# Mutating a minibinder against a Providencia DUF3850 protein

The target is a DUF3850 domain-containing protein from Providencia.

Target sequence: MKGVEEFEILDIYFEPILKGNKKAELCRLKNKKYSQGDILRLIELQRVESSNYLVTKTGRVADVRITDVTVANDIYPELPSPPYYLVMSFEVISAVDNKKGLVLM

Starting binder sequence: SEEERRRLRKFLEVLERLIRRLKERGGRTPIDLRIIIIIVENYIEKISDRKLKRRLLRILAEFIKRNPDQDPEELLKLLEEIRRIVRRFIEEN

Modelled complex:
Amino acid sequence: MKGVEEFEILDIYFEPILKGNKKAELCRLKNKKYSQGDILRLIELQRVESSNYLVTKTGRVADVRITDVTVANDIYPELPSPPYYLVMSFEVISAVDNKKGLVLM
Amino acid sequence: SEEERRRLRKFLEVLERLIRRLKERGGRTPIDLRIIIIIVENYIEKISDRKLKRRLLRILAEFIKRNPDQDPEELLKLLEEIRRIVRRFIEEN
Repeated sequence: MKGVEEFEILDIYFEPILKGNKKAELCRLKNKKYSQGDILRLIELQRVESSNYLVTKTGRVADVRITDVTVANDIYPELPSPPYYLVMSFEVISAVDNKKGLVLM
Repeated sequence: SEEERRRLRKFLEVLERLIRRLKERGGRTPIDLRIIIIIVENYIEKISDRKLKRRLLRILAEFIKRNPDQDPEELLKLLEEIRRIVRRFIEEN
């Protein structure tokens, strides 16, 4: 596989994933297809306090392996479609804090 | 209008189902809560009466601002409030 797919995610969603409390994430279907076994690199973002739109990278990064992809609209048919919503299940395989030079797991 | 009343009655049916789901589990995953908010916002956006839509959108926006973690108990209170407002609107119009 050439190049690891990167996925930027806000700190409020990243932290539970890192701690192992959250093993899935909601994604709206795009042009990309996500499959079981794919590796995603989650890049933690935080909002800049002075702006609702500006974000910056915190330095924390986690690699996850997709273990399942479920169409959320099948569970909640009330969700708008198209496009469909996906719940991607995964497990963390590694994580680092590049600013602190630390391995987080 | 009769079409508006039908849409609002459908919205009430959806609200009842979502309220039931929250009560039956006691606590929901953060993904479930985000999905519920998306559904509710979508139904509110379909409302034709501008005063009702604006009121409900404001209530939803304040909830999201106040509850970044989307606490299940606070979400339940939100859904019950929206249900009351929609029921009253239907009864009065």

All structures and binding outcomes here are computed predictions, not measurements.

## R to L at position 21, I to A at position 39

The binder's R21, in helix 1, rests against target Y76, while its I39, in helix 2, contacts target Y76, E78 and L79. Predicted binding is far weaker, and the starting sequence remains the working design. No reliable pose emerges. Both mutations shorten side chains around target Y76, so lost packing is a plausible cause.

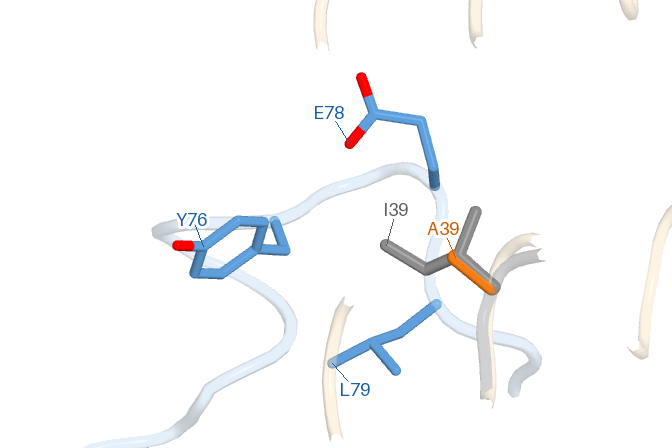
I to A at position 39 near target Y76, E78 and L79, with the variant laid onto the earlier pose, the old side chain gray, the new orange and target residues blue. These views use one predicted model apiece and draw its polar contacts as dashes; the text follows the consensus of the predictions, so the two can differ.

## R to H at position 21, I to L at position 35, I to T at position 38

Besides R21, this variant changes two helix 2 residues: I35, which touches target L26, Y76 and L79, and I38, which touches target L79 and Y85. It is far inferior by the score and is dropped. Its placement is uncertain. Small, polar threonine may suit this hydrophobic patch poorly, but the three effects cannot be separated.

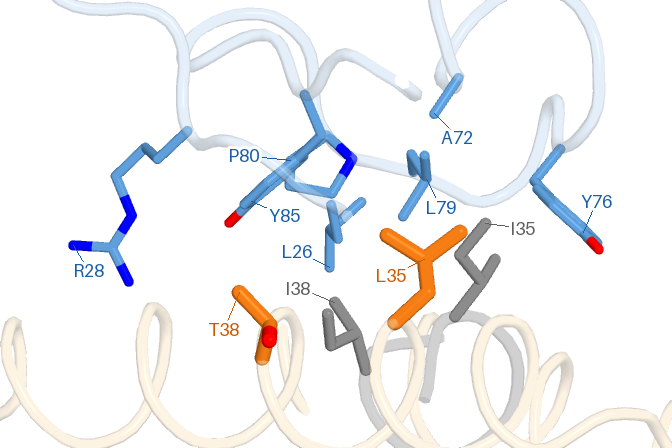
I to L at position 35 and I to T at position 38, with target L26, R28, A72, Y76, L79, P80 and Y85.

## I to K at position 35, Y to F at position 43

The binder's I35 lies among hydrophobic target side chains, whereas its Y43 only grazes target E78. The pair gives far weaker predicted binding and is discarded. No dependable pose is found. Burying lysine's charge is likely to cost more than removing a peripheral hydroxyl group.

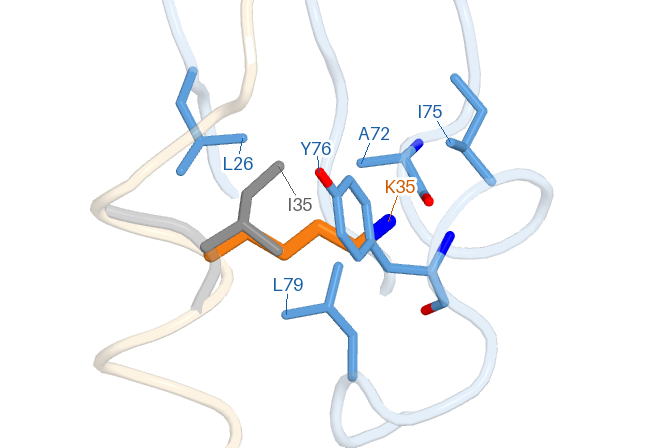
I to K at position 35, laid onto the earlier pose, with target L26, A72, I75, Y76 and L79.

## V to R at position 14, R to Y at position 28, I to Y at position 38

In the binder, V14 on helix 1 meets target E78, loop residue R28 has no stable contact, and I38 meets target L79 and Y85. This variant is inferior by the score and is set aside.

The new Y38 adds contact with target L26, and Y28 brushes target Y76. However, R14 makes no lasting contact, and binder R17 loses its salt bridge to target E78. The losses around that glutamate may outweigh the added packing.

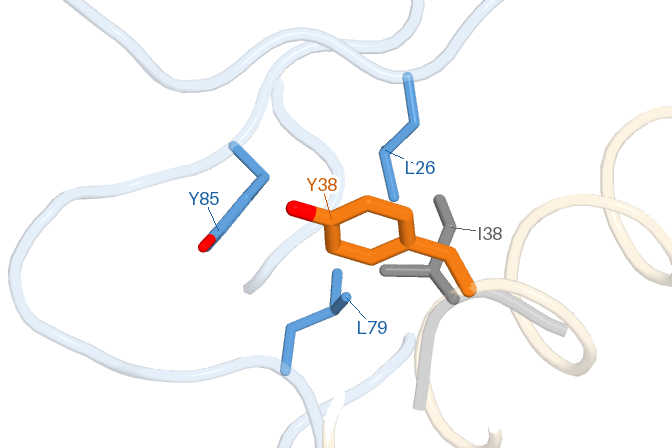
I to Y at position 38, with the old binder laid onto the new pose, beside target L26, L79 and Y85.

## N to H at position 42, D to Y at position 69

The binder's N42, in helix 2, sits against target P80; its D69 lies in a loop without steady target contact. Predicted binding is stronger, and this variant becomes the working design. H42 still meets the proline, and Y69 has no steady partner. A flat ring may cover proline better, but the contacts do not show which mutation helps.

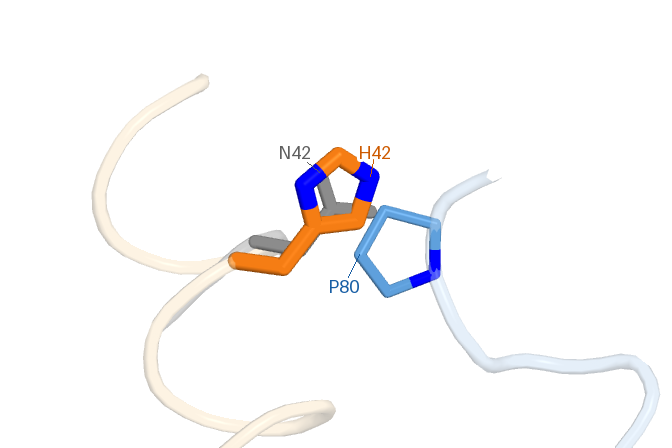
N to H at position 42 beside target P80.

## P to L at position 68

The binder's loop residue P68 makes no regular contact with the target. The score is essentially unchanged, so proline stays. Leucine makes no regular contact either, which probably explains the indifference.

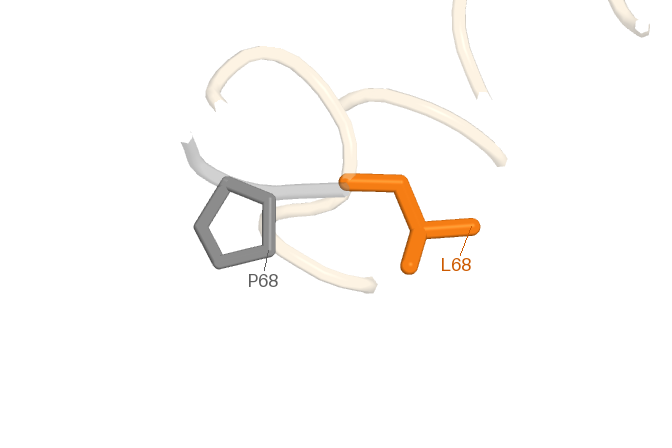
P to L at position 68, with no target residue close enough to draw.

## R to W at position 34, I to T at position 39

On binder helix 2, R34 lies against target Y13 and forms a salt bridge with target E25, despite the nearby positive charge of target K22. I39 touches target Y76, E78 and L79. Far inferior by the score, this variant is rejected. It has no convincing pose. Tryptophan cannot form the salt bridge and threonine offers less hydrophobic surface, so either could be responsible.

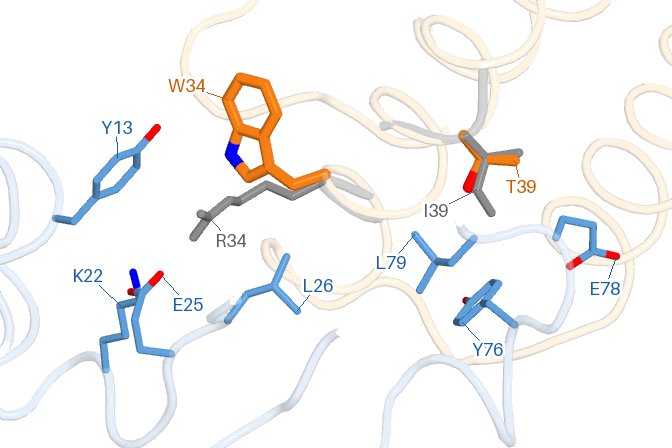
R to W at position 34 and I to T at position 39, laid onto the earlier pose, with target Y13, K22, E25, L26, Y76, E78 and L79.

## I to L at position 35

Here the binder's I35, against target L26, Y76 and L79, changes alone. Predicted binding holds level, and isoleucine is retained. Leucine keeps those partners and also reaches target A72. The site appears to accept either hydrophobic shape, suggesting that the earlier triple variant with L35 suffered mainly from its other mutations.

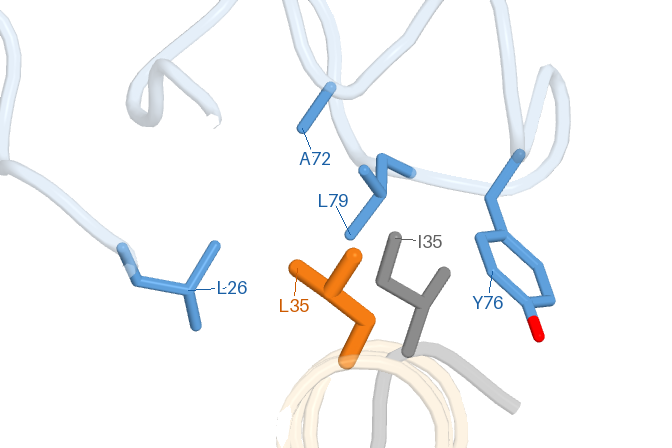
I to L at position 35 among target L26, A72, Y76 and L79.

## R to Y at position 28, I to V at position 39

The binder's R28 has no settled partner, while its I39 spans target Y76, E78 and L79. The result is weaker predicted binding, and neither mutation is kept. Y28 only skims target Y76, and V39 retains target E78 and L79 but loses the tyrosine. Isoleucine's extra carbon may supply necessary reach, although an effect of Y28 cannot be excluded.

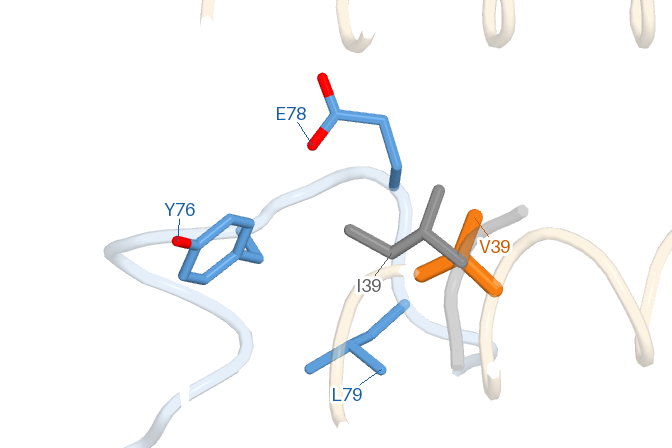
I to V at position 39 with target Y76, E78 and L79.

## P to E at position 30

The binder's P30, early in helix 2, has no persistent target contact. This variant is far superior by the score and takes over as the working design.

E30 lies against target Y13 and forms a salt bridge with target K22. These new interactions apparently outweigh its proximity to the like charge of target E25. The glutamate may also ease the repulsion between target K22 and binder R34.

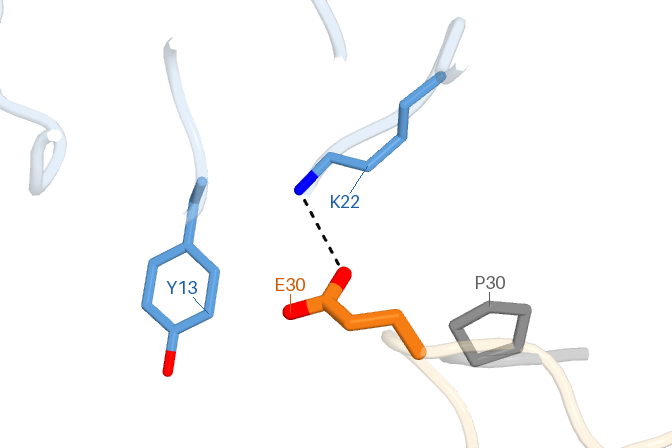
P to E at position 30 with target Y13 and K22.

## I to N at position 36

The binder's I36, in helix 2, makes only glancing contact with target Y76. Predicted binding is about the same, and the working design stands. Asparagine touches the tyrosine just as lightly, so this position probably contributes little hydrophobic packing.

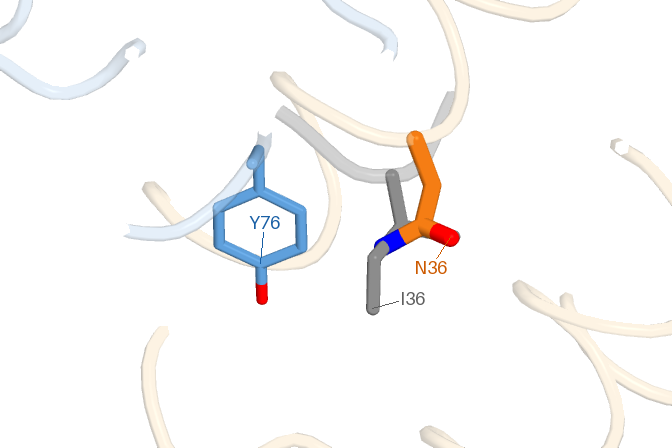
I to N at position 36 near target Y76.

## I to N at position 36, H to F at position 42

The same mutation at the lightly touching I36 is combined with one at binder H42, which covers target P80. By the score the variant is comparable, and it is not adopted. N36 still grazes target Y76, and F42 covers the proline, suggesting that either ring can serve there.

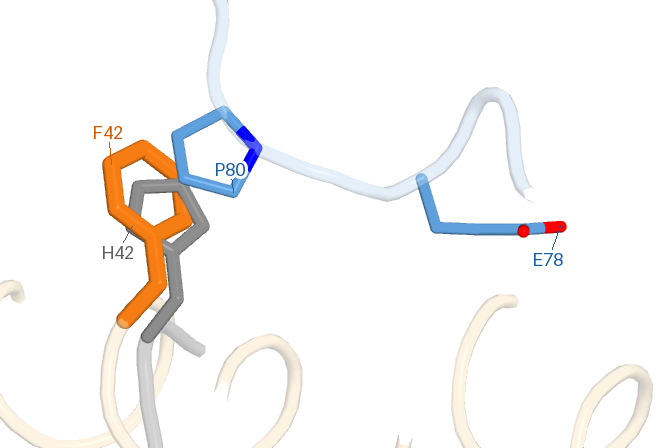
H to F at position 42 with target E78 and P80.

## R to V at position 21, D to F at position 32

In the working design, R21 contacts target Y76 and forms a salt bridge with target E78. D32, on helix 2, touches and hydrogen-bonds to the same tyrosine. Predicted binding weakens, so both residues stay.

V21 loses steady contact, and F32 meets target Y76 without the hydrogen bond. Binder I39 also loses that tyrosine, though E30 gains packing against target K22. Hydrophobic surface seems a poor substitute for these polar interactions.

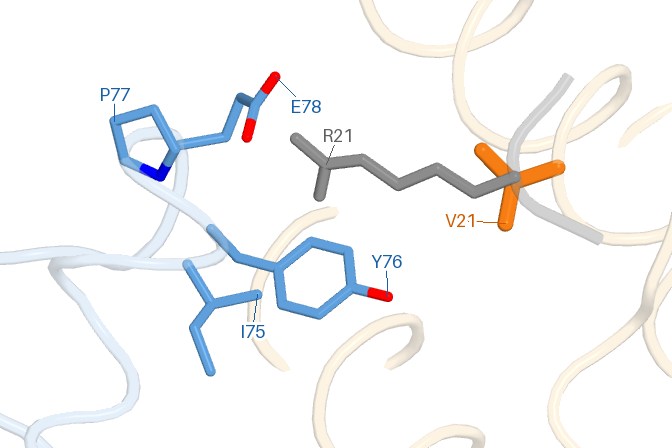
R to V at position 21 with target I75, Y76, P77 and E78.

## R to K at position 9, H to F at position 42

The binder's R9, in helix 1, has no stable target partner, and its H42 rests on target P80. Predicted binding shows no real change, and the variant is left behind. K9 preserves the charge without engaging the target, while F42 preserves the proline contact, so little change is expected.

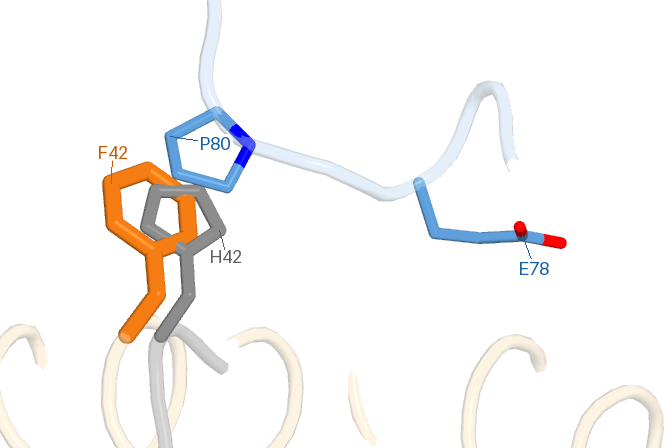
H to F at position 42 near target E78 and P80.

## E to R at position 24, L to Q at position 33, I to N at position 36

Neither the binder's E24, in helix 1, nor its L33, in helix 2, steadily touches the target; its I36 brushes target Y76. The combination is superior by the score and becomes the working design.

The mutated positions gain no contacts, but binder Y69 now meets target P16. Since N36 alone makes no difference, R24 or Q33 may be acting indirectly. The contacts do not explain how.

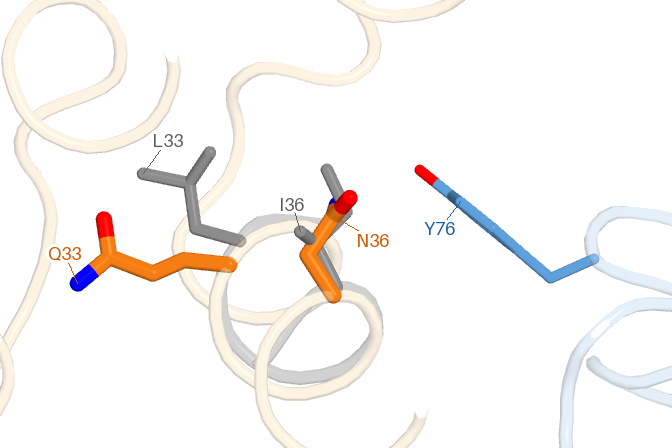
I to N at position 36 and L to Q at position 33, with target Y76.

## R to H at position 34

The binder's R34 now contacts target Y13 and L26, remains near target K22, and bridges to target E25. With histidine, predicted binding is far weaker, so arginine stays. H34 keeps only target L26, and binder Y69 loses its contact with target Y13. Shorter and mostly uncharged, histidine apparently cannot replace arginine's combination of reach and charge.

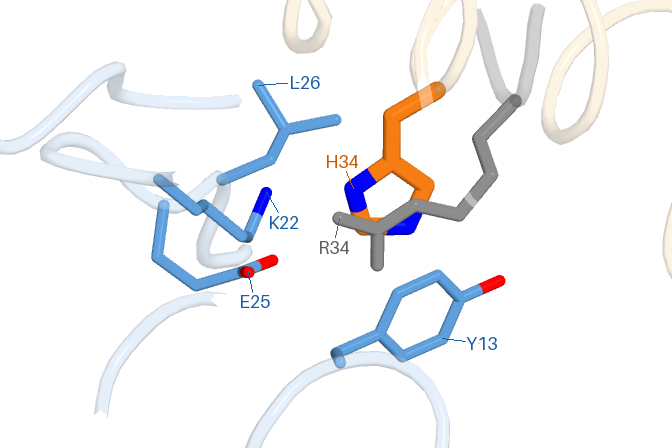
R to H at position 34 with target Y13, K22, E25 and L26.

## V to E at position 14

The binder's V14 sits against target E78. The score marks this variant as far inferior, and valine is kept. E14 places a negative charge beside the target's glutamate, and binder Y69 loses target Y13 and P16. Repulsion probably unsettles the wider interface. The earlier variant with R14 is also inferior, so a compact, neutral side chain may fit best.

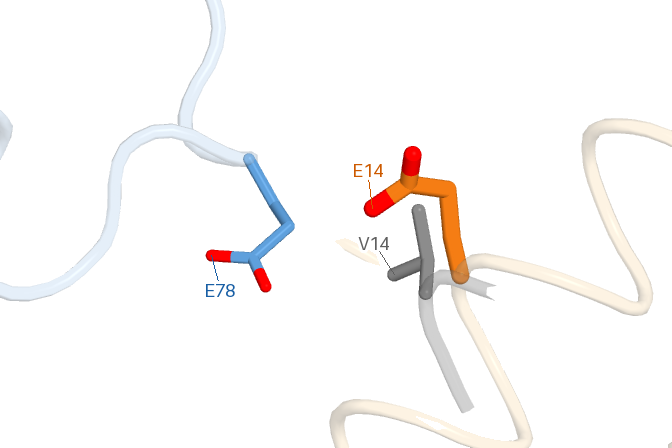
V to E at position 14 beside target E78.

## H to F at position 42, P to L at position 68

The binder's H42 covers target P80, and its P68 now lightly touches target I12 and Y13. Together the mutations weaken predicted binding, and the working design is unchanged.

F42 keeps the proline, but L68 has no steady contact. Binder Y69 loses target P16, and binder L18 loses target Y76. Both mutations are tolerated in earlier backgrounds; proline's rigidity may matter more now that its loop touches the target.

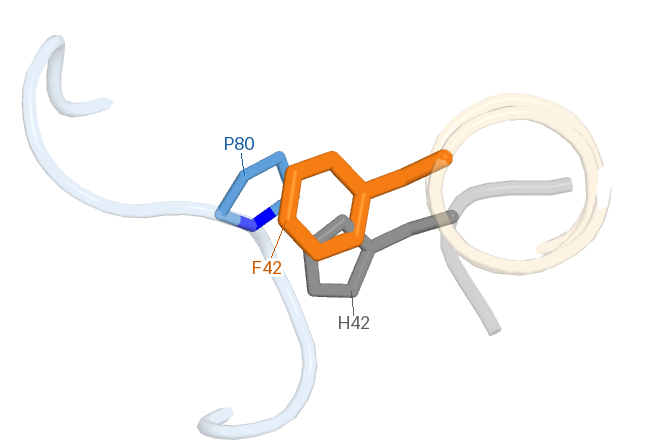
H to F at position 42 against target P80.

## R to F at position 17, R to H at position 21

Both binder arginines form salt bridges from helix 1 to target E78, and R21 also contacts target Y76. The variant is inferior by the score and is not carried forward.

F17 merely grazes target I75 and Y76, while H21 touches and hydrogen-bonds to target Y76. Binder K10 gains a salt bridge to target E78 and binder Y43 a hydrogen bond, but these apparently fail to make up for the two arginines.

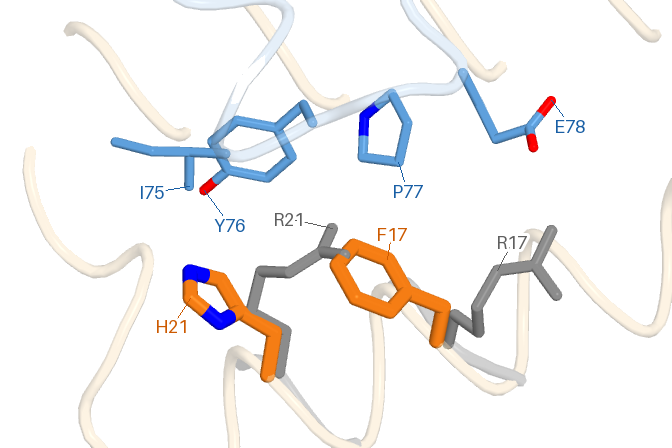
R to H at position 21 and R to F at position 17, with target I75, Y76, P77 and E78.

## The final design and what the predictions favor

The best design combines E to R at position 24, P to E at position 30, L to Q at position 33, I to N at position 36, N to H at position 42 and D to Y at position 69. Its predicted binding is far stronger than the starting binder's, and its interface is modelled with confidence.

Final binder sequence: SEEERRRLRKFLEVLERLIRRLKRRGGRTEIDQRINIIIVEHYIEKISDRKLKRRLLRILAEFIKRNPYQDPEELLKLLEEIRRIVRRFIEEN

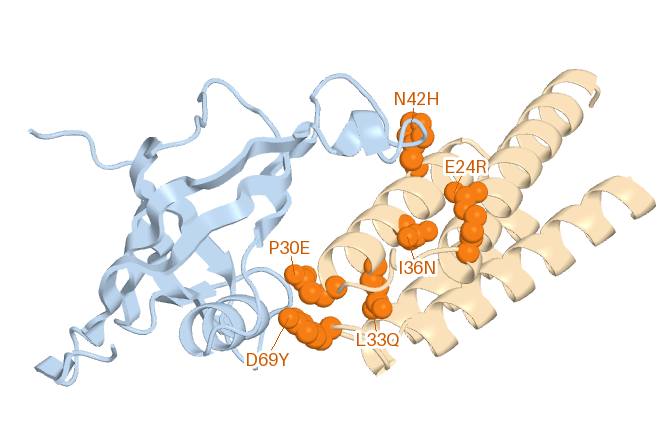
The final complex, with the target pale blue, the binder pale orange and side chains that differ from the start as orange spheres.

The predictions favor a hydrophobic center on binder helix 2. I31 meets the target's strand residues A24, E25, L26 and V87, while I35, I38 and I39 surround target L79. Leucine also serves at position 35, and either histidine or phenylalanine at position 42 can cover target P80.

Around this center, they favor matched charges. Binder E30 pairs with target K22 and binder R34 with target E25, and these two positions have the clearest support from single mutations. Target E78 is met by binder R17, R21 and the small, neutral V14. Target Y76 takes a hydrogen bond from binder D32 and packing from binder L18 and R21, while the binder's Y69 rests on target Y13 and P16.

The predictions argue against an acid at binder position 14 or the loss of arginine at position 34. With less certainty, because the mutations come in combinations, they also disfavor lysine at position 35, smaller side chains at positions 38 and 39, and giving up the polar contacts at positions 17, 21 and 32.